The target is the L,D-peptidoglycan transpeptidase YkuD (ErfK/YbiS/YcfS/YnhG family) from Streptomyces nymphaeiformis.

Target sequence: MGSKGVTDGATRQQSTWTTPSGTYTITEGFGVESGGTSMPYHVVTSDDWWVEDPESKFYNSMHGEAGADFPLTEAGERGSEHLLNYRTQYAKALVINFNRWPAVPGRGAGIFLHVNGSGATAGCVSVPRATMDRIMPWIKAGAHPRIAIG

Starting minibinder: DEDDYLAVGFRAGGRAVLLLGEKTGDDNAEAFAELAEDVAESPDPLDEETLRRALRIAIEAMRAAR

Predicted complex (target, then binder):
Amino acid sequence: MGSKGVTDGATRQQSTWTTPSGTYTITEGFGVESGGTSMPYHVVTSDDWWVEDPESKFYNSMHGEAGADFPLTEAGERGSEHLLNYRTQYAKALVINFNRWPAVPGRGAGIFLHVNGSGATAGCVSVPRATMDRIMPWIKAGAHPRIAIG
Amino acid sequence: DEDDYLAVGFRAGGRAVLLLGEKTGDDNAEAFAELAEDVAESPDPLDEETLRRALRIAIEAMRAAR
């Protein structure tokens, strides 16, 4: 339960909002559809991968197929996300800047705020489509937006 | 402090999530109001105590990182 952790306010706050959960910047988005946003935003095509191969120098970033040093497949331990494959989930998405600049190989990759659906990547935050559609016109780079995940 | 930010809180996958940004004076107030209403009407909204605590923690973390 959590009753003992609740009686220790400092411990309870730390366990609710720990470093692995954290607070992260949001600086860009992407999606199969136009985003309806003033955030830097990339409309996804079949060329677009989110690199999750820990051996790639592009680990935890978006990269095209030309010049790829990672396998162009979603399968296996070195697989990456072929972003166009997720037309519902990645209709509109925002990148949660976990494990970036620098990206530490193997610490985790591809953490997004996106639309609810099946087959979403682990660690992502998803919301109903209607909610995502209301986030996008509000969020903007000048506000230095952040997401805190408990 | 809290008056310097626009923020919404919601639950996703059983986790408490807070999305926030600094007020800029040219914010899309209509979009924010619609978003705030949507998350408030969700099946499992964050209670006021959790939302207030999460906001305080997030603001403190943002200020400590400056």
């Amino acid at each position: 339960m959590g009753s003992k952790g609740v009686t220790d306010g400092a411990t309870r706050q730390q366990s609710t909002w720990t470093t692995p959960s954290g607070t992260y910047t949001i600086t860009e988005g992407f999606g199969v559809e136009s985003g309806g946003t003033s955030m830097p935003y990339h409309v996804v095509t079949s060329d677009d991968w989110w690199v999750e191969d820990p051996e790639s120098k592009f680990y935890n970033s978006m990269h095209g197929e030309a010049g790829a040093d990672f396998p162009l497949t979603e399968a296996g331990e070195r697989g990456s996300e072929h972003l166009l494959n997720y037309r519902t989930q990645y209709a509109k998405a925002l990148v949660i800047n976990f494990n970036r600049w620098p990206a530490v190989p193997g610490r985790g990759a591809g953490i997004f705020l996106h639309v609810n659906g099946s087959g979403a990547t682990a660690g992502c935050v998803s919301v109903p489509r209607a909610t995502m559609d209301r986030i996008m016109p509000w969020i903007k780079a000048g506000a230095h937006p952040r997401i805190a995940i408990g | 402090d809290e008056d310097d930010y626009l923020a919404v809180g919601f639950r996703a996958g059983g986790r408490a999530v807070l999305l926030l940004g600094e007020k800029t004076g040219d914010d899309n107030a209509e979009a924010f109001a619609e978003l705030a209403e949507d998350v408030a009407e969700s099946p499992d909204p964050l209670d006021e105590e959790t939302l207030r605590r999460a906001l305080r923690i997030a603001i403190e973390a943002m200020r400590a990182a400056r």

Every structure and binding outcome here was computed, and none was measured.

## Candidate 1

The starting design, the first reference, received p.Glu2Ala, p.Leu20Phe and p.Thr24Asp. Glu2 had no stable target contact, strand residue Leu20 packed and backbone-paired with target Arg146, and loop residue Thr24 touched target Ala143 and hydrogen-bonded to Lys140.

Predicted affinity was essentially unchanged, so the reference stayed. Phe20 kept the pairing and added target Thr23, while Asp24 formed a salt bridge with Lys140 but lost Ala143. Gains and losses may have cancelled.

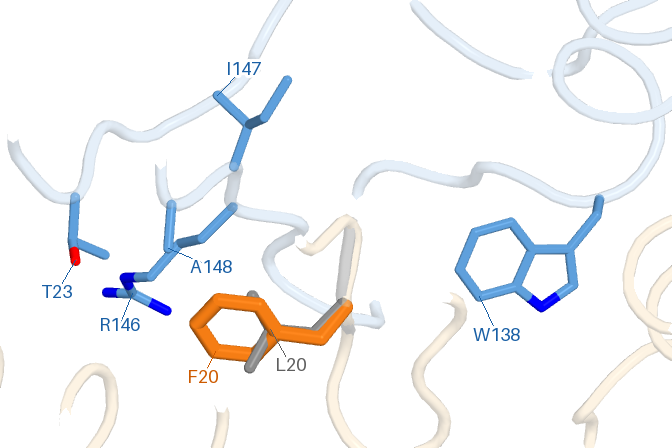
p.Leu20Phe near target Thr23 and Arg146, with the old side chain gray, the new one orange and target residues blue. These views use one predicted model apiece and draw its polar contacts as dashes; the discussion ignores those that don't recur across predictions.

## Candidate 2

p.Pro43Leu changed a binder loop residue that had no lasting contact with the target.

This candidate was predicted to bind better and became the reference. Leu43 packed against target Pro128, so longer reach probably helped, although binder Asp38 lost its salt bridge to target Arg134.

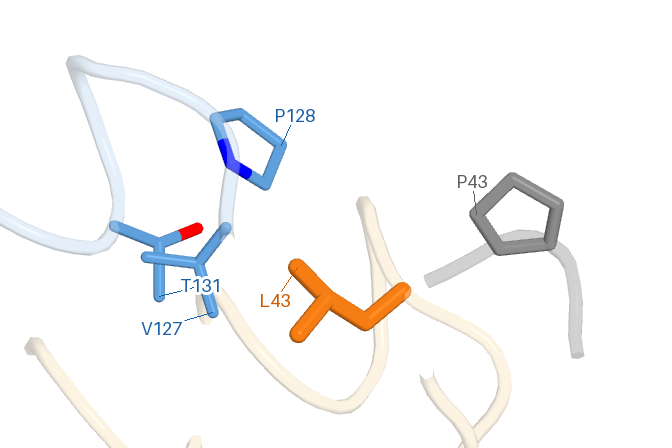
p.Pro43Leu beside target Val127, Pro128 and Thr131, with the old binder superimposed on the new pose.

## Candidate 3

p.Leu20Val shortened the second-strand side chain resting on target Arg146.

Predicted binding held steady, and the reference was kept. Valine preserved both packing and backbone pairing, suggesting that leucine's extra length was dispensable.

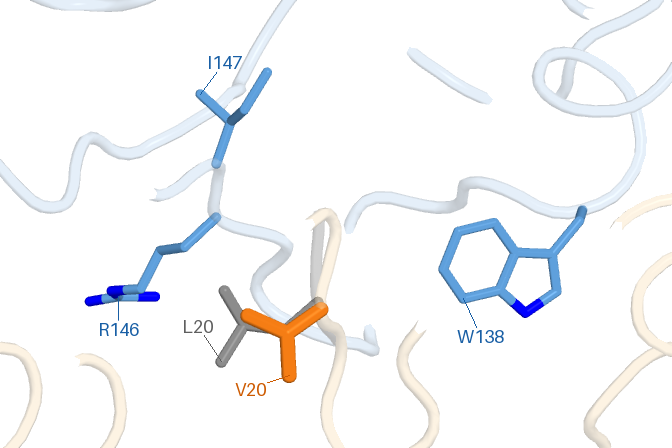
p.Leu20Val with target Trp138, Arg146 and Ile147.

## Candidate 4

This candidate combined p.Asp26Glu, p.Glu34Ile and p.Leu43Phe. Loop residue Asp26 and helix residue Glu34 had salt bridges to target Lys140 and Arg134 respectively, while Leu43 touched target Pro128.

Predicted affinity decreased, and the set was dropped. Glu26 lost Lys140, Ile34 only packed on Arg134, and Phe43 spread across target Val127, Pro128 and Thr131. The lost polar contacts may have outweighed the added packing, but no mutation could be singled out.

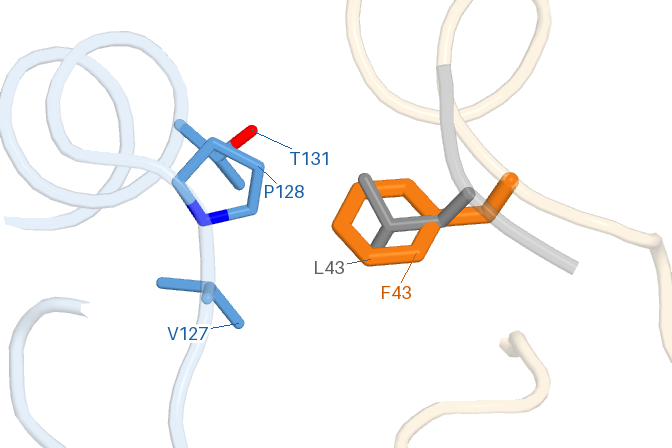
p.Leu43Phe against target Val127, Pro128 and Thr131.

## Candidate 5

p.Leu6Met altered a first-strand residue that only grazed target Trp138.

The candidate was predicted to bind about as well and was not adopted. Flexible Met6 did settle against Trp138, but that contact apparently added little.

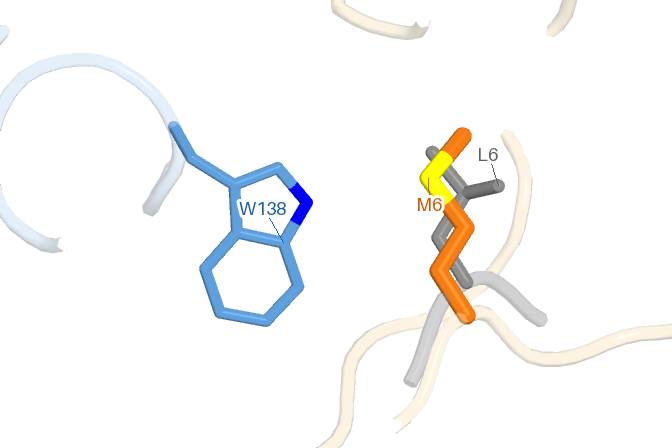
p.Leu6Met next to target Trp138.

## Candidate 6

p.Asp27Gln removed the charge from a loop residue salt-bridged to target Lys140.

Predicted affinity hardly moved, leaving the reference in place. Gln27 merely brushed the lysine. The bridge was probably expendable, perhaps because binder Asp26 offered another negative charge nearby.

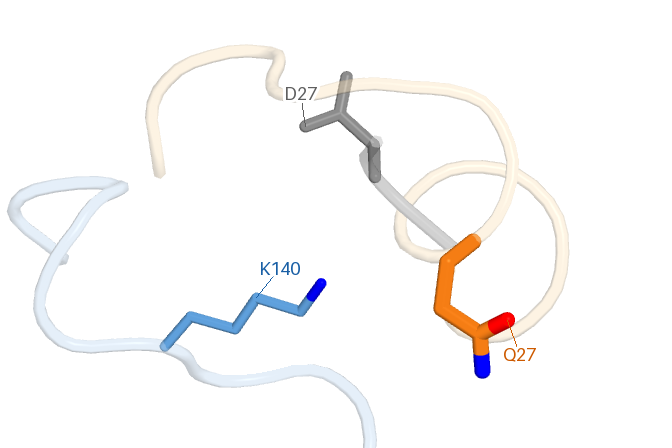
p.Asp27Gln near target Lys140, with the old binder overlaid on the new pose.

## Candidate 7

p.Leu35Phe enlarged a first-helix residue packed against target Arg134, Ile135 and Trp138.

Predicted affinity decreased sharply, and the mutation was discarded. Phe35 gained target Thr131 but lost Trp138, and binder Thr24 let go of target Lys140. The ring was probably too bulky for the space that leucine filled.

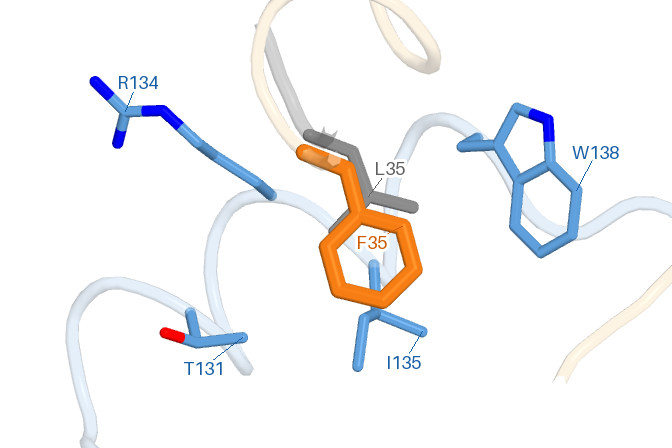
p.Leu35Phe among target Thr131, Arg134, Ile135 and Trp138.

## Candidate 8

p.Ala16Pro changed a second-strand residue that touched target Trp17 and shared a backbone hydrogen bond with target Gly150.

With no clear change in predicted binding, the reference stood. Pro16 kept that bond and packed on Gly150 instead of Trp17. Proline lacks an amide hydrogen but can still accept a bond through its carbonyl, which may explain the tolerance.

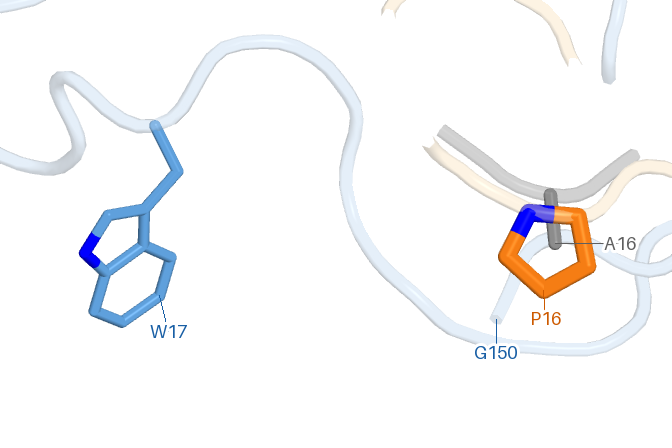
p.Ala16Pro with target Trp17 and Gly150.

## Candidate 9

The first helix received p.Glu34Ala, p.Asp38Ser and p.Ser42His. Glu34 had a salt bridge to target Arg134, Asp38 packed on target Thr131 and Arg134 and hydrogen-bonded to the threonine, and Ser42 had no consistent partner.

Predicted affinity increased, and all three entered the reference. Ala34 and Ser38 packed on Arg134, Ser38 kept the hydrogen bond, and His42 skimmed target Pro128, Ala130 and Thr131. Binder Phe10 and Leu43 also gained target Val125 and Val127 respectively. Smaller side chains may have let the helix sit more snugly, though the credit belonged to the set.

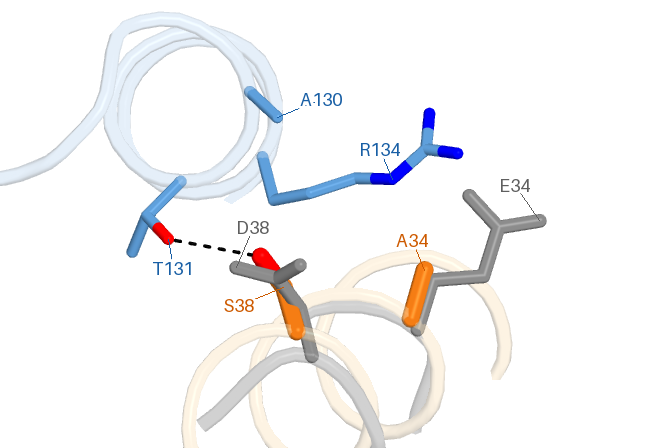
p.Asp38Ser and p.Glu34Ala facing target Ala130, Thr131 and Arg134.

## Candidate 10

p.Arg15Asn, p.Leu18Tyr and p.Asp27Tyr were made together. Strand residue Arg15 packed on target Ile149 and hydrogen-bonded to the backbones of target Thr19 and Gly150. Leu18 backbone-paired with target Ala148, and Asp27 by now only grazed target Lys140.

The candidate was predicted to bind much worse and was set aside. Asn15 retained just a faint touch on Gly150, whereas Tyr18 stayed paired and packed on Ala148, and Tyr27 remained marginal. Losing arginine's reach was a plausible cause, though it was not tested alone.

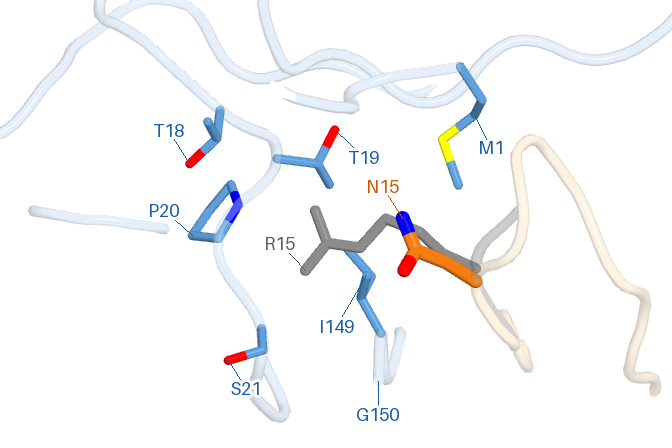
p.Arg15Asn near target Thr19, Ser21, Ile149 and Gly150.

## Candidate 11

p.Leu19Ile moved the side-chain branch of a strand residue nestled against target Leu113, Ile135 and Trp138.

Predicted affinity was comparable, so Leu19 stayed. Ile19 kept Trp138 and exchanged the other two for target Ile147, apparently a fair trade of hydrophobic contacts.

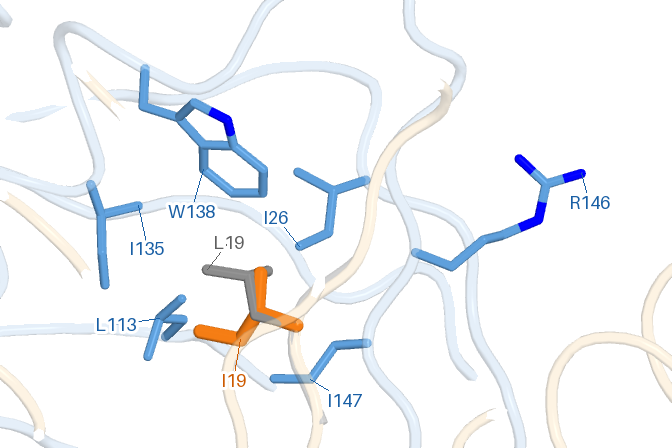
p.Leu19Ile among target Leu113, Ile135, Trp138 and Ile147.

## Candidate 12

p.Leu43Asp put a charge on the loop residue covering target Val127, Pro128 and Thr131.

It was predicted to bind similarly and was not carried forward. Asp43 lost Val127 but kept the other two and hydrogen-bonded to Thr131, while binder His42 packed on target Pro128 and Ala130. Reaching this patch seemed to matter more than being hydrophobic.

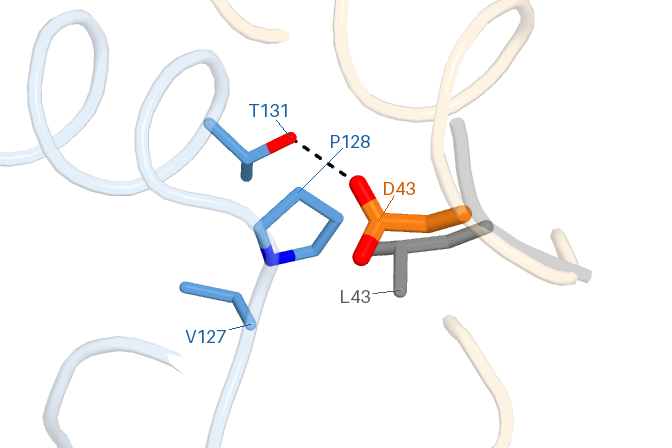
p.Leu43Asp beside target Val127, Pro128 and Thr131.

## Candidate 13

This candidate carried p.Leu20Glu, p.Phe32Ala and p.Ser38Arg. Leu20 had paired with target Arg146, helix residue Phe32 lay against target Trp138, and Ser38 contacted target Thr131 and Arg134.

Predicted affinity decreased steeply, and the reference was retained. No reliable binding arrangement emerged, so new contacts could not be assigned. Removing a ring from Trp138, placing a positive charge by Arg134 and making position 20 polar could each have contributed.

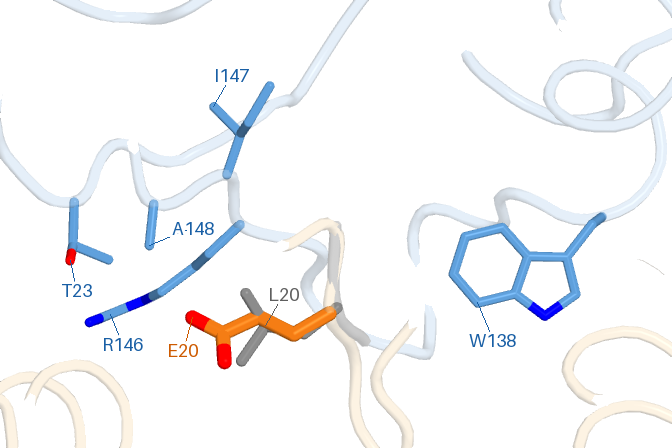
p.Leu20Glu with target Thr23, Trp138 and Arg146.

## Candidate 14

Here the mutations were p.Phe10Ile, p.Leu20Gln and p.His42Asn. First-strand Phe10 covered target Val125 and Val127, Leu20 paired with target Arg146, and His42 lightly touched the target around Pro128.

The result was predicted to bind far worse and was dropped. The binder shifted, Ile10 and Asn42 had no steady contacts, and Gln20 left Arg146 to hydrogen-bond with the backbones of target Trp138 and Lys140. Lost hydrophobic anchoring and disrupted strand pairing were both possible causes.

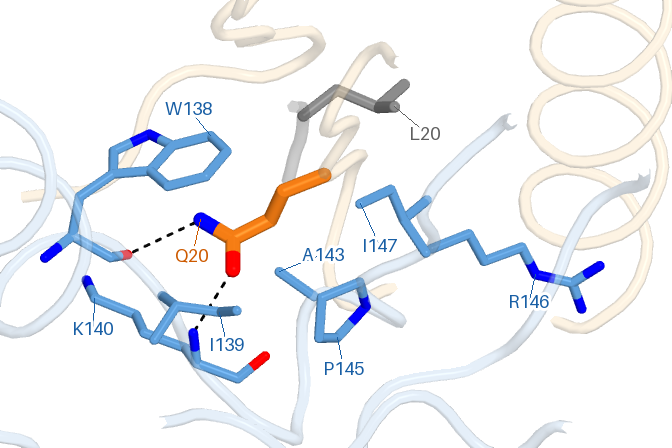
p.Leu20Gln near target Trp138, Lys140, Ala143 and Arg146.

## Candidate 15

p.Ala58Leu enlarged a second-helix residue in slight contact with target Thr23 and Ala148.

Predicted affinity decreased, so alanine stayed. Leu58 packed on Thr23, but binder Leu43 lost target Val127. The added bulk may have nudged the binder out of its preferred fit.

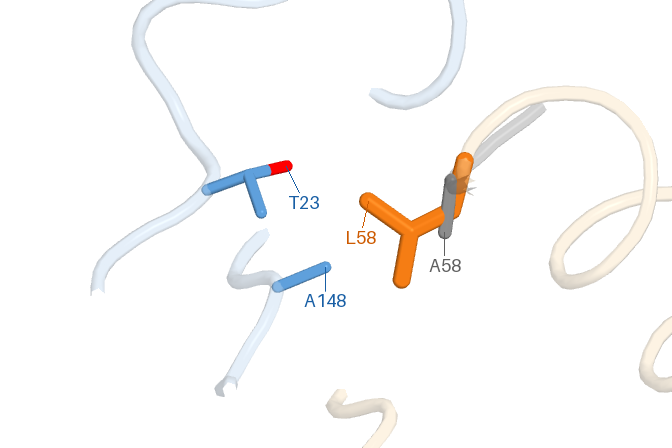
p.Ala58Leu by target Thr23 and Ala148, with the old binder superimposed on the new pose.

## Candidate 16

p.Leu20Glu was combined with p.Leu35Val and p.Leu43Ile. Leu20 had packed on target Arg146, Leu35 on target Arg134, Ile135 and Trp138, and Leu43 on target Val127, Pro128 and Thr131.

This combination was predicted to bind much worse and was not kept. Glu20 stayed paired and formed a salt bridge with Arg146, Val35 kept the same partners, and Ile43 held only Pro128. Binder Phe10 also lost target Val125. Looser packing may have contributed, but the contacts did not fully explain so large a drop.

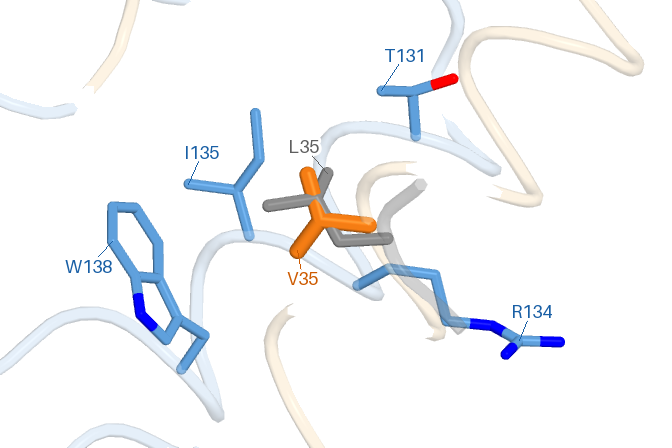
p.Leu35Val among target Thr131, Arg134, Ile135 and Trp138.

## What the predictions favor

The best design was candidate 9, which carried p.Glu34Ala, p.Asp38Ser, p.Ser42His and p.Pro43Leu and was predicted to bind better than the start.

Final sequence: DEDDYLAVGFRAGGRAVLLLGEKTGDDNAEAFAALAESVAEHLDPLDEETLRRALRIAIEAMRAAR

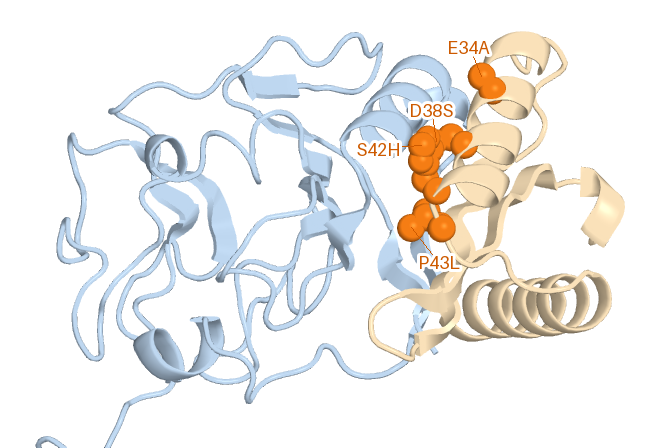
The final complex, with the target pale blue, the binder pale orange and side chains that differ from the start as orange spheres.

The predictions favored a binder strand paired through Ala16, Leu18 and Leu20 with target Gly150, Ala148 and Arg146. Hydrophobic side chains supported it: binder Phe10 and Val17 on target Val125, and Leu19, Phe32 and Leu35 around target Trp138. Position 19 accepted isoleucine, and position 20 accepted valine or, in combination, phenylalanine.

Small residues at binder positions 34 and 38 were favored as a set with His42, as was a leucine or aspartate at 43 reaching target Pro128. Salt bridges from positions 27 and 34 appeared dispensable.

The clearest things to avoid were extra bulk at binder positions 35 and 58. Shortening Arg15, replacing Phe10 or Phe32, and putting polar residues at 20 also accompanied large predicted losses, but only alongside other mutations.